A single arginine stands beside a run of glutamates on one helix of the target, the phosphocarrier protein HPr from Halobacteria. That helix and the strands next to it formed a largely acidic site with several valines, against which a nanobody (VHH) was designed.

Target sequence: MAAKSATVVVEHETGLHARPASMFVQTASKFETDISVRKAGGETEVDAKSSIAVLSLGVGPDEEIVITADGNDGEQAVERLVELVRNDFDLDT

Starting nanobody: QVQLVESGGGLVQAGGSLRLACIASGRTFRVLEMAWFRQAPGKEREFVAAIILRDGSAYYGESVKGRFTISRDNAKNTVYLQMNRLKPEDTAVYFCAASTVIFWEPGNERWYRFWGQGTQVTVSS

The predicted pose of the binder on its target:
Amino acid sequence: MAAKSATVVVEHETGLHARPASMFVQTASKFETDISVRKAGGETEVDAKSSIAVLSLGVGPDEEIVITADGNDGEQAVERLVELVRNDFDLDT
Amino acid sequence: QVQLVESGGGLVQAGGSLRLACIASGRTFRVLEMAWFRQAPGKEREFVAAIILRDGSAYYGESVKGRFTISRDNAKNTVYLQMNRLKPEDTAVYFCAASTVIFWEPGNERWYRFWGQGTQVTVSS
Repeated sequence: MAAKSATVVVEHETGLHARPASMFVQTASKFETDISVRKAGGETEVDAKSSIAVLSLGVGPDEEIVITADGNDGEQAVERLVELVRNDFDLDT
Repeated sequence: QVQLVESGGGLVQAGGSLRLACIASGRTFRVLEMAWFRQAPGKEREFVAAIILRDGSAYYGESVKGRFTISRDNAKNTVYLQMNRLKPEDTAVYFCAASTVIFWEPGNERWYRFWGQGTQVTVSS
């Protein structure tokens, strides 16, 4: 299966830090597939399941991120993380 | 926070052409992709075309490929749908849609958070 990617804007006022980062990592960790994330304008791609790596990415408010996953559940993983991000981390899961 | 207004719909004879426009306003800097969908009476909404605003990459539904062209003018926050060789089966309400997300493929209507009110296109025999 080819990897699936999506680009989404992080609108949350803290960017991808603090509680948003924690929710992102926890959500990513629910999937067995490998998931990576990077800033749209950057080349550094990190493990979406690592809190330290995600925080080190330094995503601020209104910045774009690219989420990539592969494997059979990659589509579900990308879609779930995108929904979390674009709903400003207010989702119930 | 993003408003979409369609224009250019109307009545046209089979074989004819129409050009639809969709003007976006509001917080448009967050919009990454725009698309056209259509819905004929008694049918489910169907993907027509999508365009990635940054690079102009365009995607088409199978029923319109080769006949319709999507384009954009980022300076005017406007996306166009040029519809050529129109057929009666193209009769529908055409909706403009926008997303703050670029998914691995376009066409699932739930990808698009913002929608216009639609413009009627009627193609007579």

Residues are numbered sequentially along each chain, not by an antibody scheme. Every gain, loss and neutral result described here is a computational estimate, and the structures too were computed rather than measured.

In the starting model, the binder's CDR3 paired with the target strand at S5 and T7 and reached along the helix to that arginine, R86. CDR1 covered target V9, E11, D62 and E64, while R54 of CDR2 made a salt bridge with E64. Each variant was built on and compared with the reference, meaning the best design so far, which at first was the starting nanobody.

## Variant 1: L32Y+F103S

Predicted affinity decreased with L32Y+F103S. In the reference, L32 of CDR1 lay against target V9 and E64, and F103 of CDR3 rested between strand and helix on target A6, E79 and V82. The variant could not be placed reliably on the target, so its contacts were unknown, and neither replacement could be blamed alone.

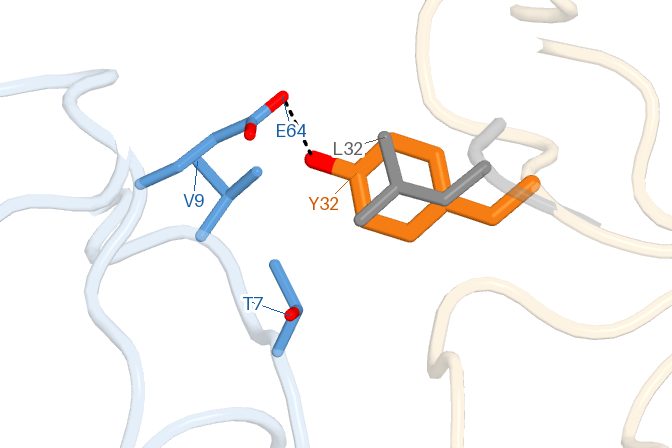
L32Y is shown with target T7, V9 and E64, with the old side chain in gray, the new one in orange and the target residues in blue. Throughout, dashed lines are the polar contacts of just the one model drawn; the description keeps to bonds found in a majority of the models.

## Variant 2: T100G+R113L

The CDR3 pair T100G+R113L was predicted to bind worse. Binder T100 had only grazed target T7, V8, V9 and E11, while R113 had leaned on target R86 and hydrogen-bonded to its backbone, despite their like charges. No dependable complex emerged. Glycine may have loosened the loop, and a leucine side chain cannot donate a hydrogen bond, but these effects were not separated.

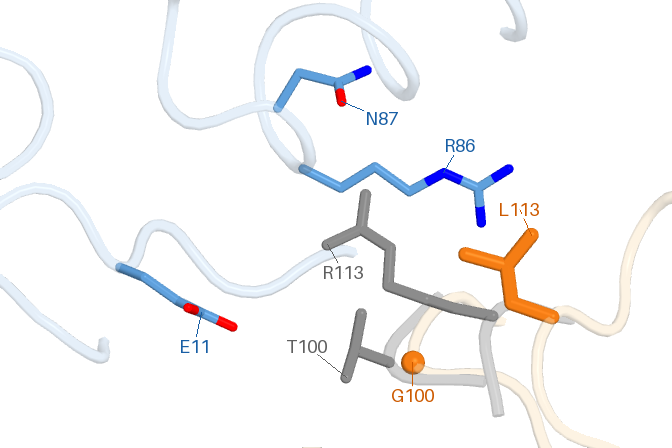
T100G+R113L is shown with target E11, R86 and N87.

## Variant 3: W104E

W104E was computed to be unfavorable. The CDR3 tryptophan had covered target K4, E75 and V78, with its backbone bonded to that of S5. The position of the glutamate remained uncertain, but it plausibly gave up a broad packing surface while bringing negative charge toward an acidic helix.

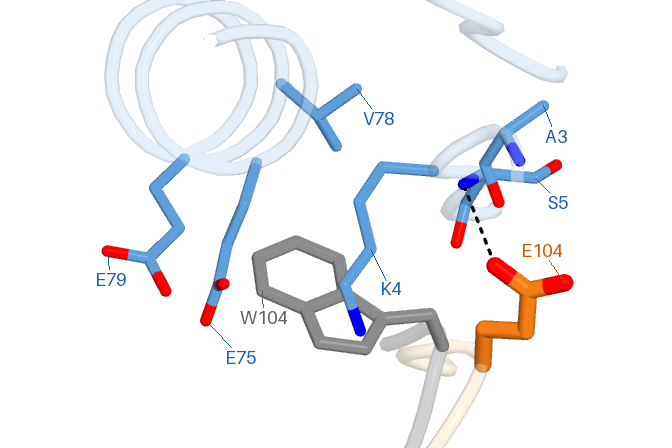
W104E appears with target A3, K4, S5, E75, V78 and E79.

## Variant 4: W104H

The W104H variant was expected to be a weaker binder, and it too lacked a trustworthy bound model. Histidine is aromatic and mostly uncharged, so charge repulsion could not account for both results at this position. A likelier common cause was the loss of the large indole ring that spanned target K4, E75 and V78.

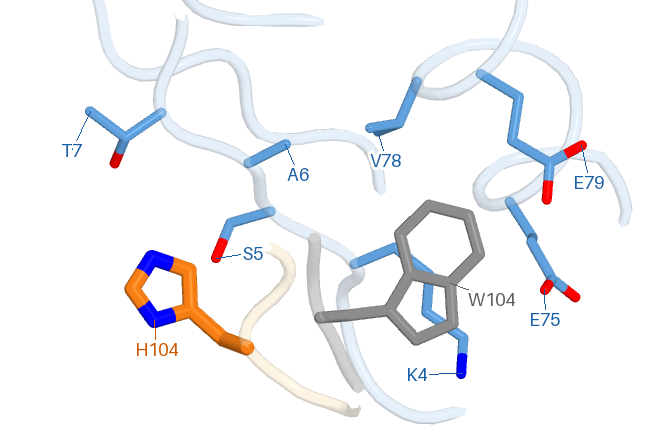
W104H is drawn with target K4, S5, A6, T7, E75, V78 and E79.

## Variant 5: T100L

T100L lowered predicted affinity. The CDR3 threonine had made only glancing contact around target V9, and the modelling did not settle where leucine would sit. Those few contacts did not explain the loss, though a longer side chain may have fitted poorly so near the target strand.

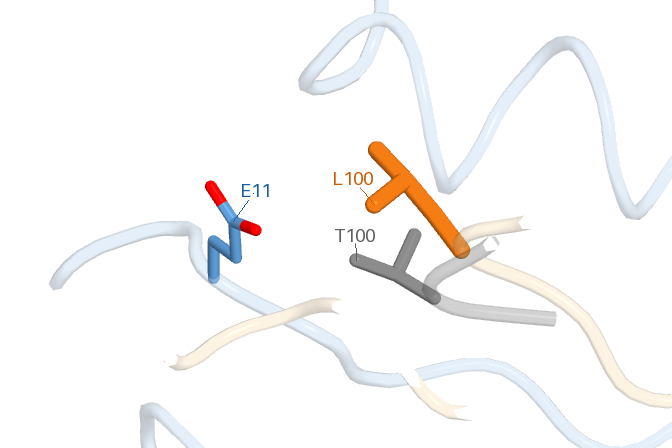
T100L is shown beside target E11.

## Variant 6: L32Q

L32Q was inferior by the score. The replacement put a polar amide where the CDR1 leucine had met target V9 and E64. No reliable arrangement was obtained, but the result suggested that nonpolar contact with this strand surface was useful.

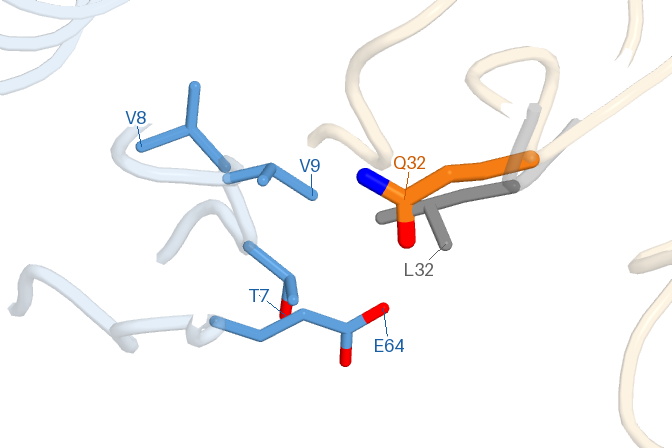
L32Q appears with target T7, V8, V9 and E64.

## Variant 7: R30L+T100S

With R30L+T100S, predicted affinity increased greatly, and this variant became the reference. In CDR1, L30 still lay against target E11 but lacked the salt bridges that R30 had made with E11 and D62. Binder R27 took over the pairing with D62. In CDR3, S100 formed a backbone hydrogen bond with target V9 where threonine had hardly made contact, while binder W111 lost its backbone bond to target R86.

Longer pairing along the target strand, with a substitute partner for D62, may have outweighed the lost bonds. Because the replacements came together, the gain could not be assigned to either.

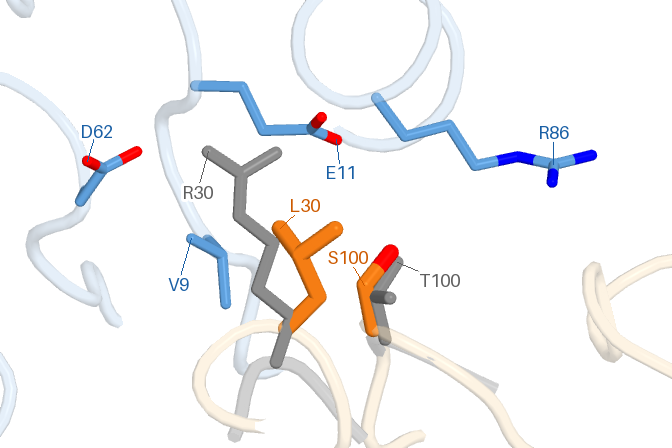
R30L+T100S is shown with target V9, E11, D62 and R86.

## Variant 8: S100H+R110K

S100H+R110K, both in CDR3, was predicted to bind worse than the new reference. H100 kept the backbone bond to target V9, packed against that residue and hydrogen-bonded to E11. K110 retained arginine's links to target E79 and R86 and added a salt bridge with E83, and binder L30 gained contact with target D62. The contacts did not account for the decline, a reminder that added interactions need not improve a design.

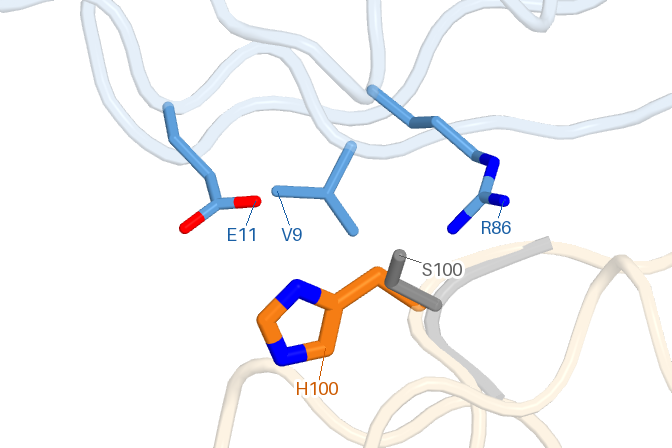
S100H is drawn with target V9, E11 and R86.

## Variant 9: L30I+R110L

Predicted affinity fell sharply with L30I+R110L. Binder L30 had rested on target E11, and R110 had made a salt bridge with target E79 and a backbone bond to R86. The variant yielded no credible bound structure. Removing a positive charge from beside the acidic helix was a plausible cause, although the different branching of isoleucine could also have mattered.

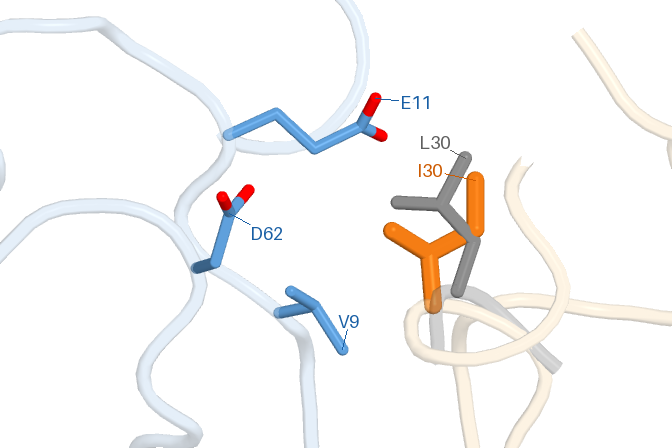
L30I is shown with target V9, E11 and D62.

## Variant 10: F103Q

F103Q was computed to be unfavorable. Whereas the phenyl ring had sat against target A6, E79 and V82, glutamine merely brushed S5 and A6. Binder V101 also lost contact with target R86. The flexible amide apparently gave up the ring's packing without finding a steady polar partner in return.

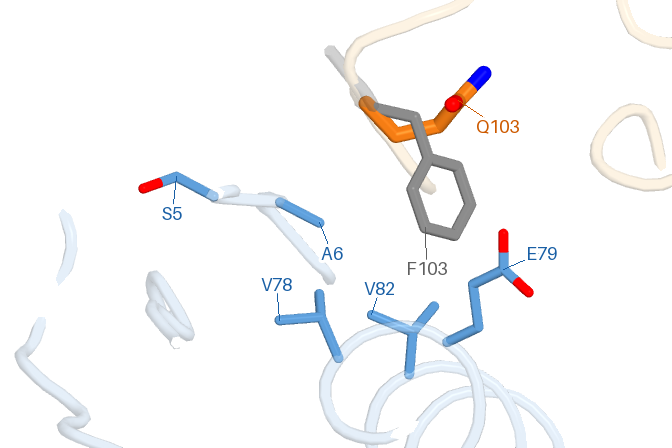
F103Q appears with target S5, A6, V78, E79 and V82.

## Variant 11: W111F+R113D

W111F+R113D was expected to give a much weaker binder. In the reference, W111 of CDR3 stretched over target E79, V82, E83 and R86, but the smaller F111 scarcely reached E79. The charge reversal at binder position 113 exchanged a salt bridge with target E11 for one with R86.

The changes spread further. Binder R27 switched from target D62 to E11, F29 left D62, and S100 lost its backbone bond to target V9, although W104 gained one to target S5. This suggested a shift of the whole interface, which either replacement could have caused.

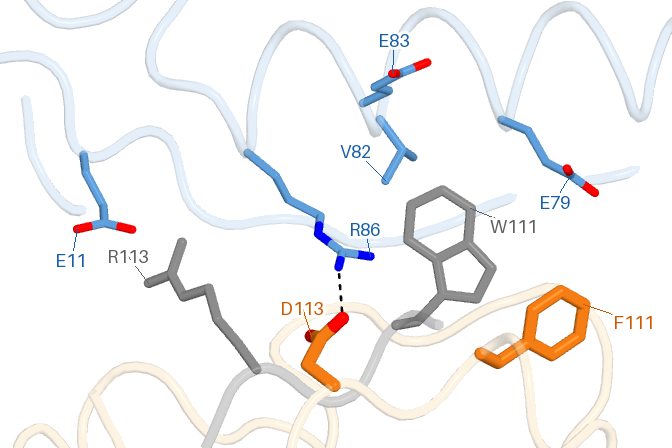
W111F+R113D is shown with target E11, E79, V82, E83 and R86.

## Variant 12: F29Y+I102Y

F29Y+I102Y left predicted affinity essentially unchanged and was not carried forward. Y29 in CDR1 met target D62 as phenylalanine had, and Y102 in CDR3 preserved both the packing and the backbone bond with target T7. Binder L32 and F103 picked up target V8 and V78, respectively, while V101 lost target R86. Position 102 may have tolerated the change because its hydrogen bond came from the main chain.

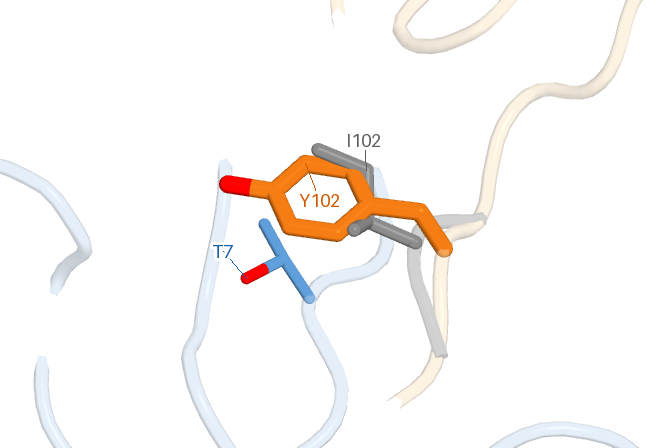
I102Y is drawn beside target T7.

## Variant 13: R113L

On its own, R113L decreased predicted affinity. The arginine, which in this reference formed a salt bridge with target E11, gave way to a leucine lying against target R86. Nonpolar contact seemed a poor substitute for the charge pair, in keeping with the earlier variant that included R113L.

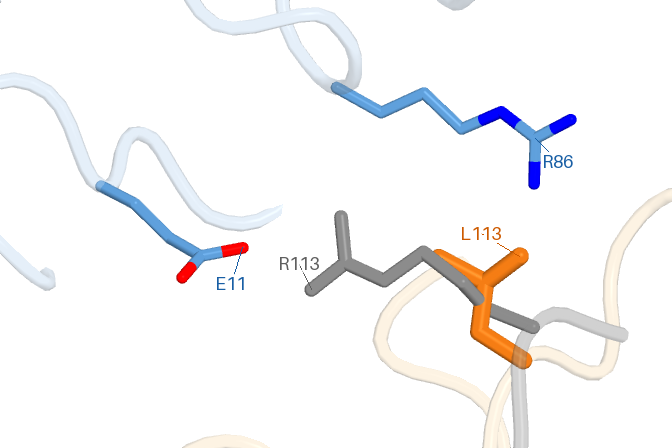
R113L is shown with target E11 and R86.

## Variant 14: F103H

F103H was predicted to bind better and became the reference. Histidine traded the packing against target A6, E79 and V82 for a hydrogen bond to E79, and binder W111 regained its backbone bond to target R86. Polarity alone was an unlikely explanation, since glutamine had been unfavorable here, as had the pair containing serine. A compact, rigid ring probably held its hydrogen-bond donor where the glutamate could accept it.

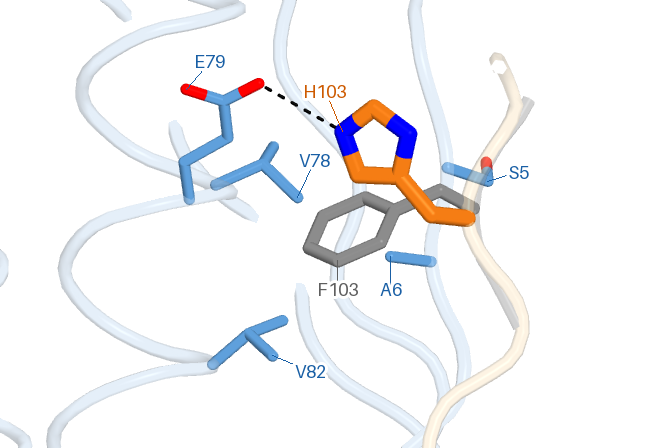
F103H appears with target S5, A6, V78, E79 and V82.

## Variant 15: L30Y+L32H

The CDR1 pair L30Y+L32H was far inferior by the score. Y30 touched target V9 and E11 just as leucine had. H32 stayed against target E64 and hydrogen-bonded to it, but no longer reached V9. The backbone bonds from binder S100 to target V9 and from binder W111 to target R86 also disappeared. Uncovering part of V9 may have disturbed the strand pairing, though the bulkier Y30 could have contributed.

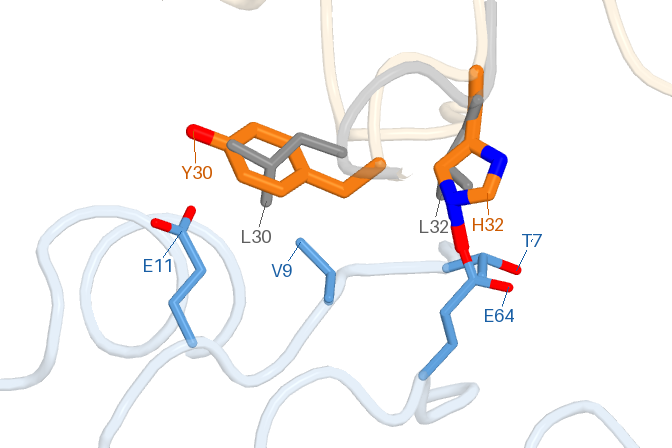
L30Y+L32H is shown with target T7, V9, E11 and E64.

## Variant 16: E33P+S100T

E33P+S100T was computed to be favorable and was adopted as the reference. The restored threonine kept the backbone bond to target V9, showing that this bond did not require serine, and added packing against V9, presumably through its extra methyl group. Binder R113 lost a hydrogen bond to the backbone of target R86.

Position 33 in CDR1 had no lasting target contact before or after. Proline might have stiffened the loop or helped by removing a negative charge near an acidic target, but neither replacement was tested alone.

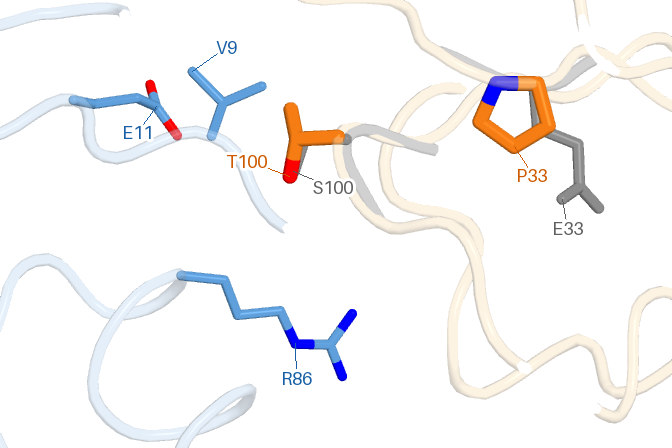
E33P+S100T is drawn with target V9, E11 and R86.

## Variant 17: L32W

L32W caused a large decrease in predicted affinity. Leucine had covered target T7, V9 and E64, whereas tryptophan engaged only E64, through packing and a hydrogen bond. As with histidine at this position, a bond to E64 came with the loss of V9. Together with the glutamine and tyrosine variants, this pointed to a preference for a medium-sized aliphatic side chain.

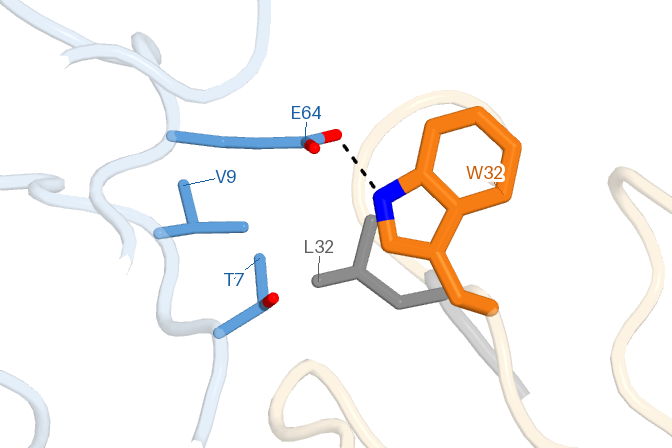
L32W is shown with target T7, V9 and E64.

## The final design

The best design was variant 16, which was predicted to bind far better than the starting nanobody and had a confidently modelled interface. It differed from the start by R30L+E33P+F103H, position 100 having returned to threonine.

Final sequence: QVQLVESGGGLVQAGGSLRLACIASGRTFLVLPMAWFRQAPGKEREFVAAIILRDGSAYYGESVKGRFTISRDNAKNTVYLQMNRLKPEDTAVYFCAASTVIHWEPGNERWYRFWGQGTQVTVSS

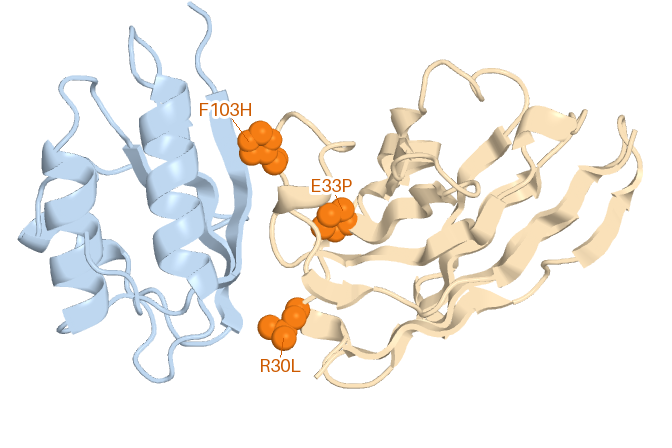
The whole final complex is shown with the target in pale blue, the binder in pale orange and the side chains that differ from the start as orange spheres.

## What this target wants from a binder

The predictions favored a CDR3 that paired with the target strand while covering the neighboring helix. Binder positions 100 and 102 supplied backbone bonds to target V9 and T7, with V101 between them resting on target V8, V82 and R86. Small threonine or serine suited position 100, while 102 accepted isoleucine or tyrosine. Against the helix, the preferred binder had histidine at 103 to bond with target E79 and broad tryptophan rings at 104 and 111, although the evidence for W111 came from a paired replacement.

Around this core, the models favored leucine at binder position 32 over target V9, and the best design used R27, R54, R110 and R113 to pair with target D62, E64, E79/E83 and E11, respectively. Of these arginines, only R113 was tested alone, and L30 and P33 were likewise supported only in combination with other changes.

The computed results argued against polar or aromatic residues at binder position 32, bulky ones at 100, glutamine at 103, smaller or acidic ones at 104, and loss of the arginines at 110 and 113. An extra hydrogen bond or salt bridge was no assurance of higher predicted affinity, particularly when contact with target V9 was lost along the way.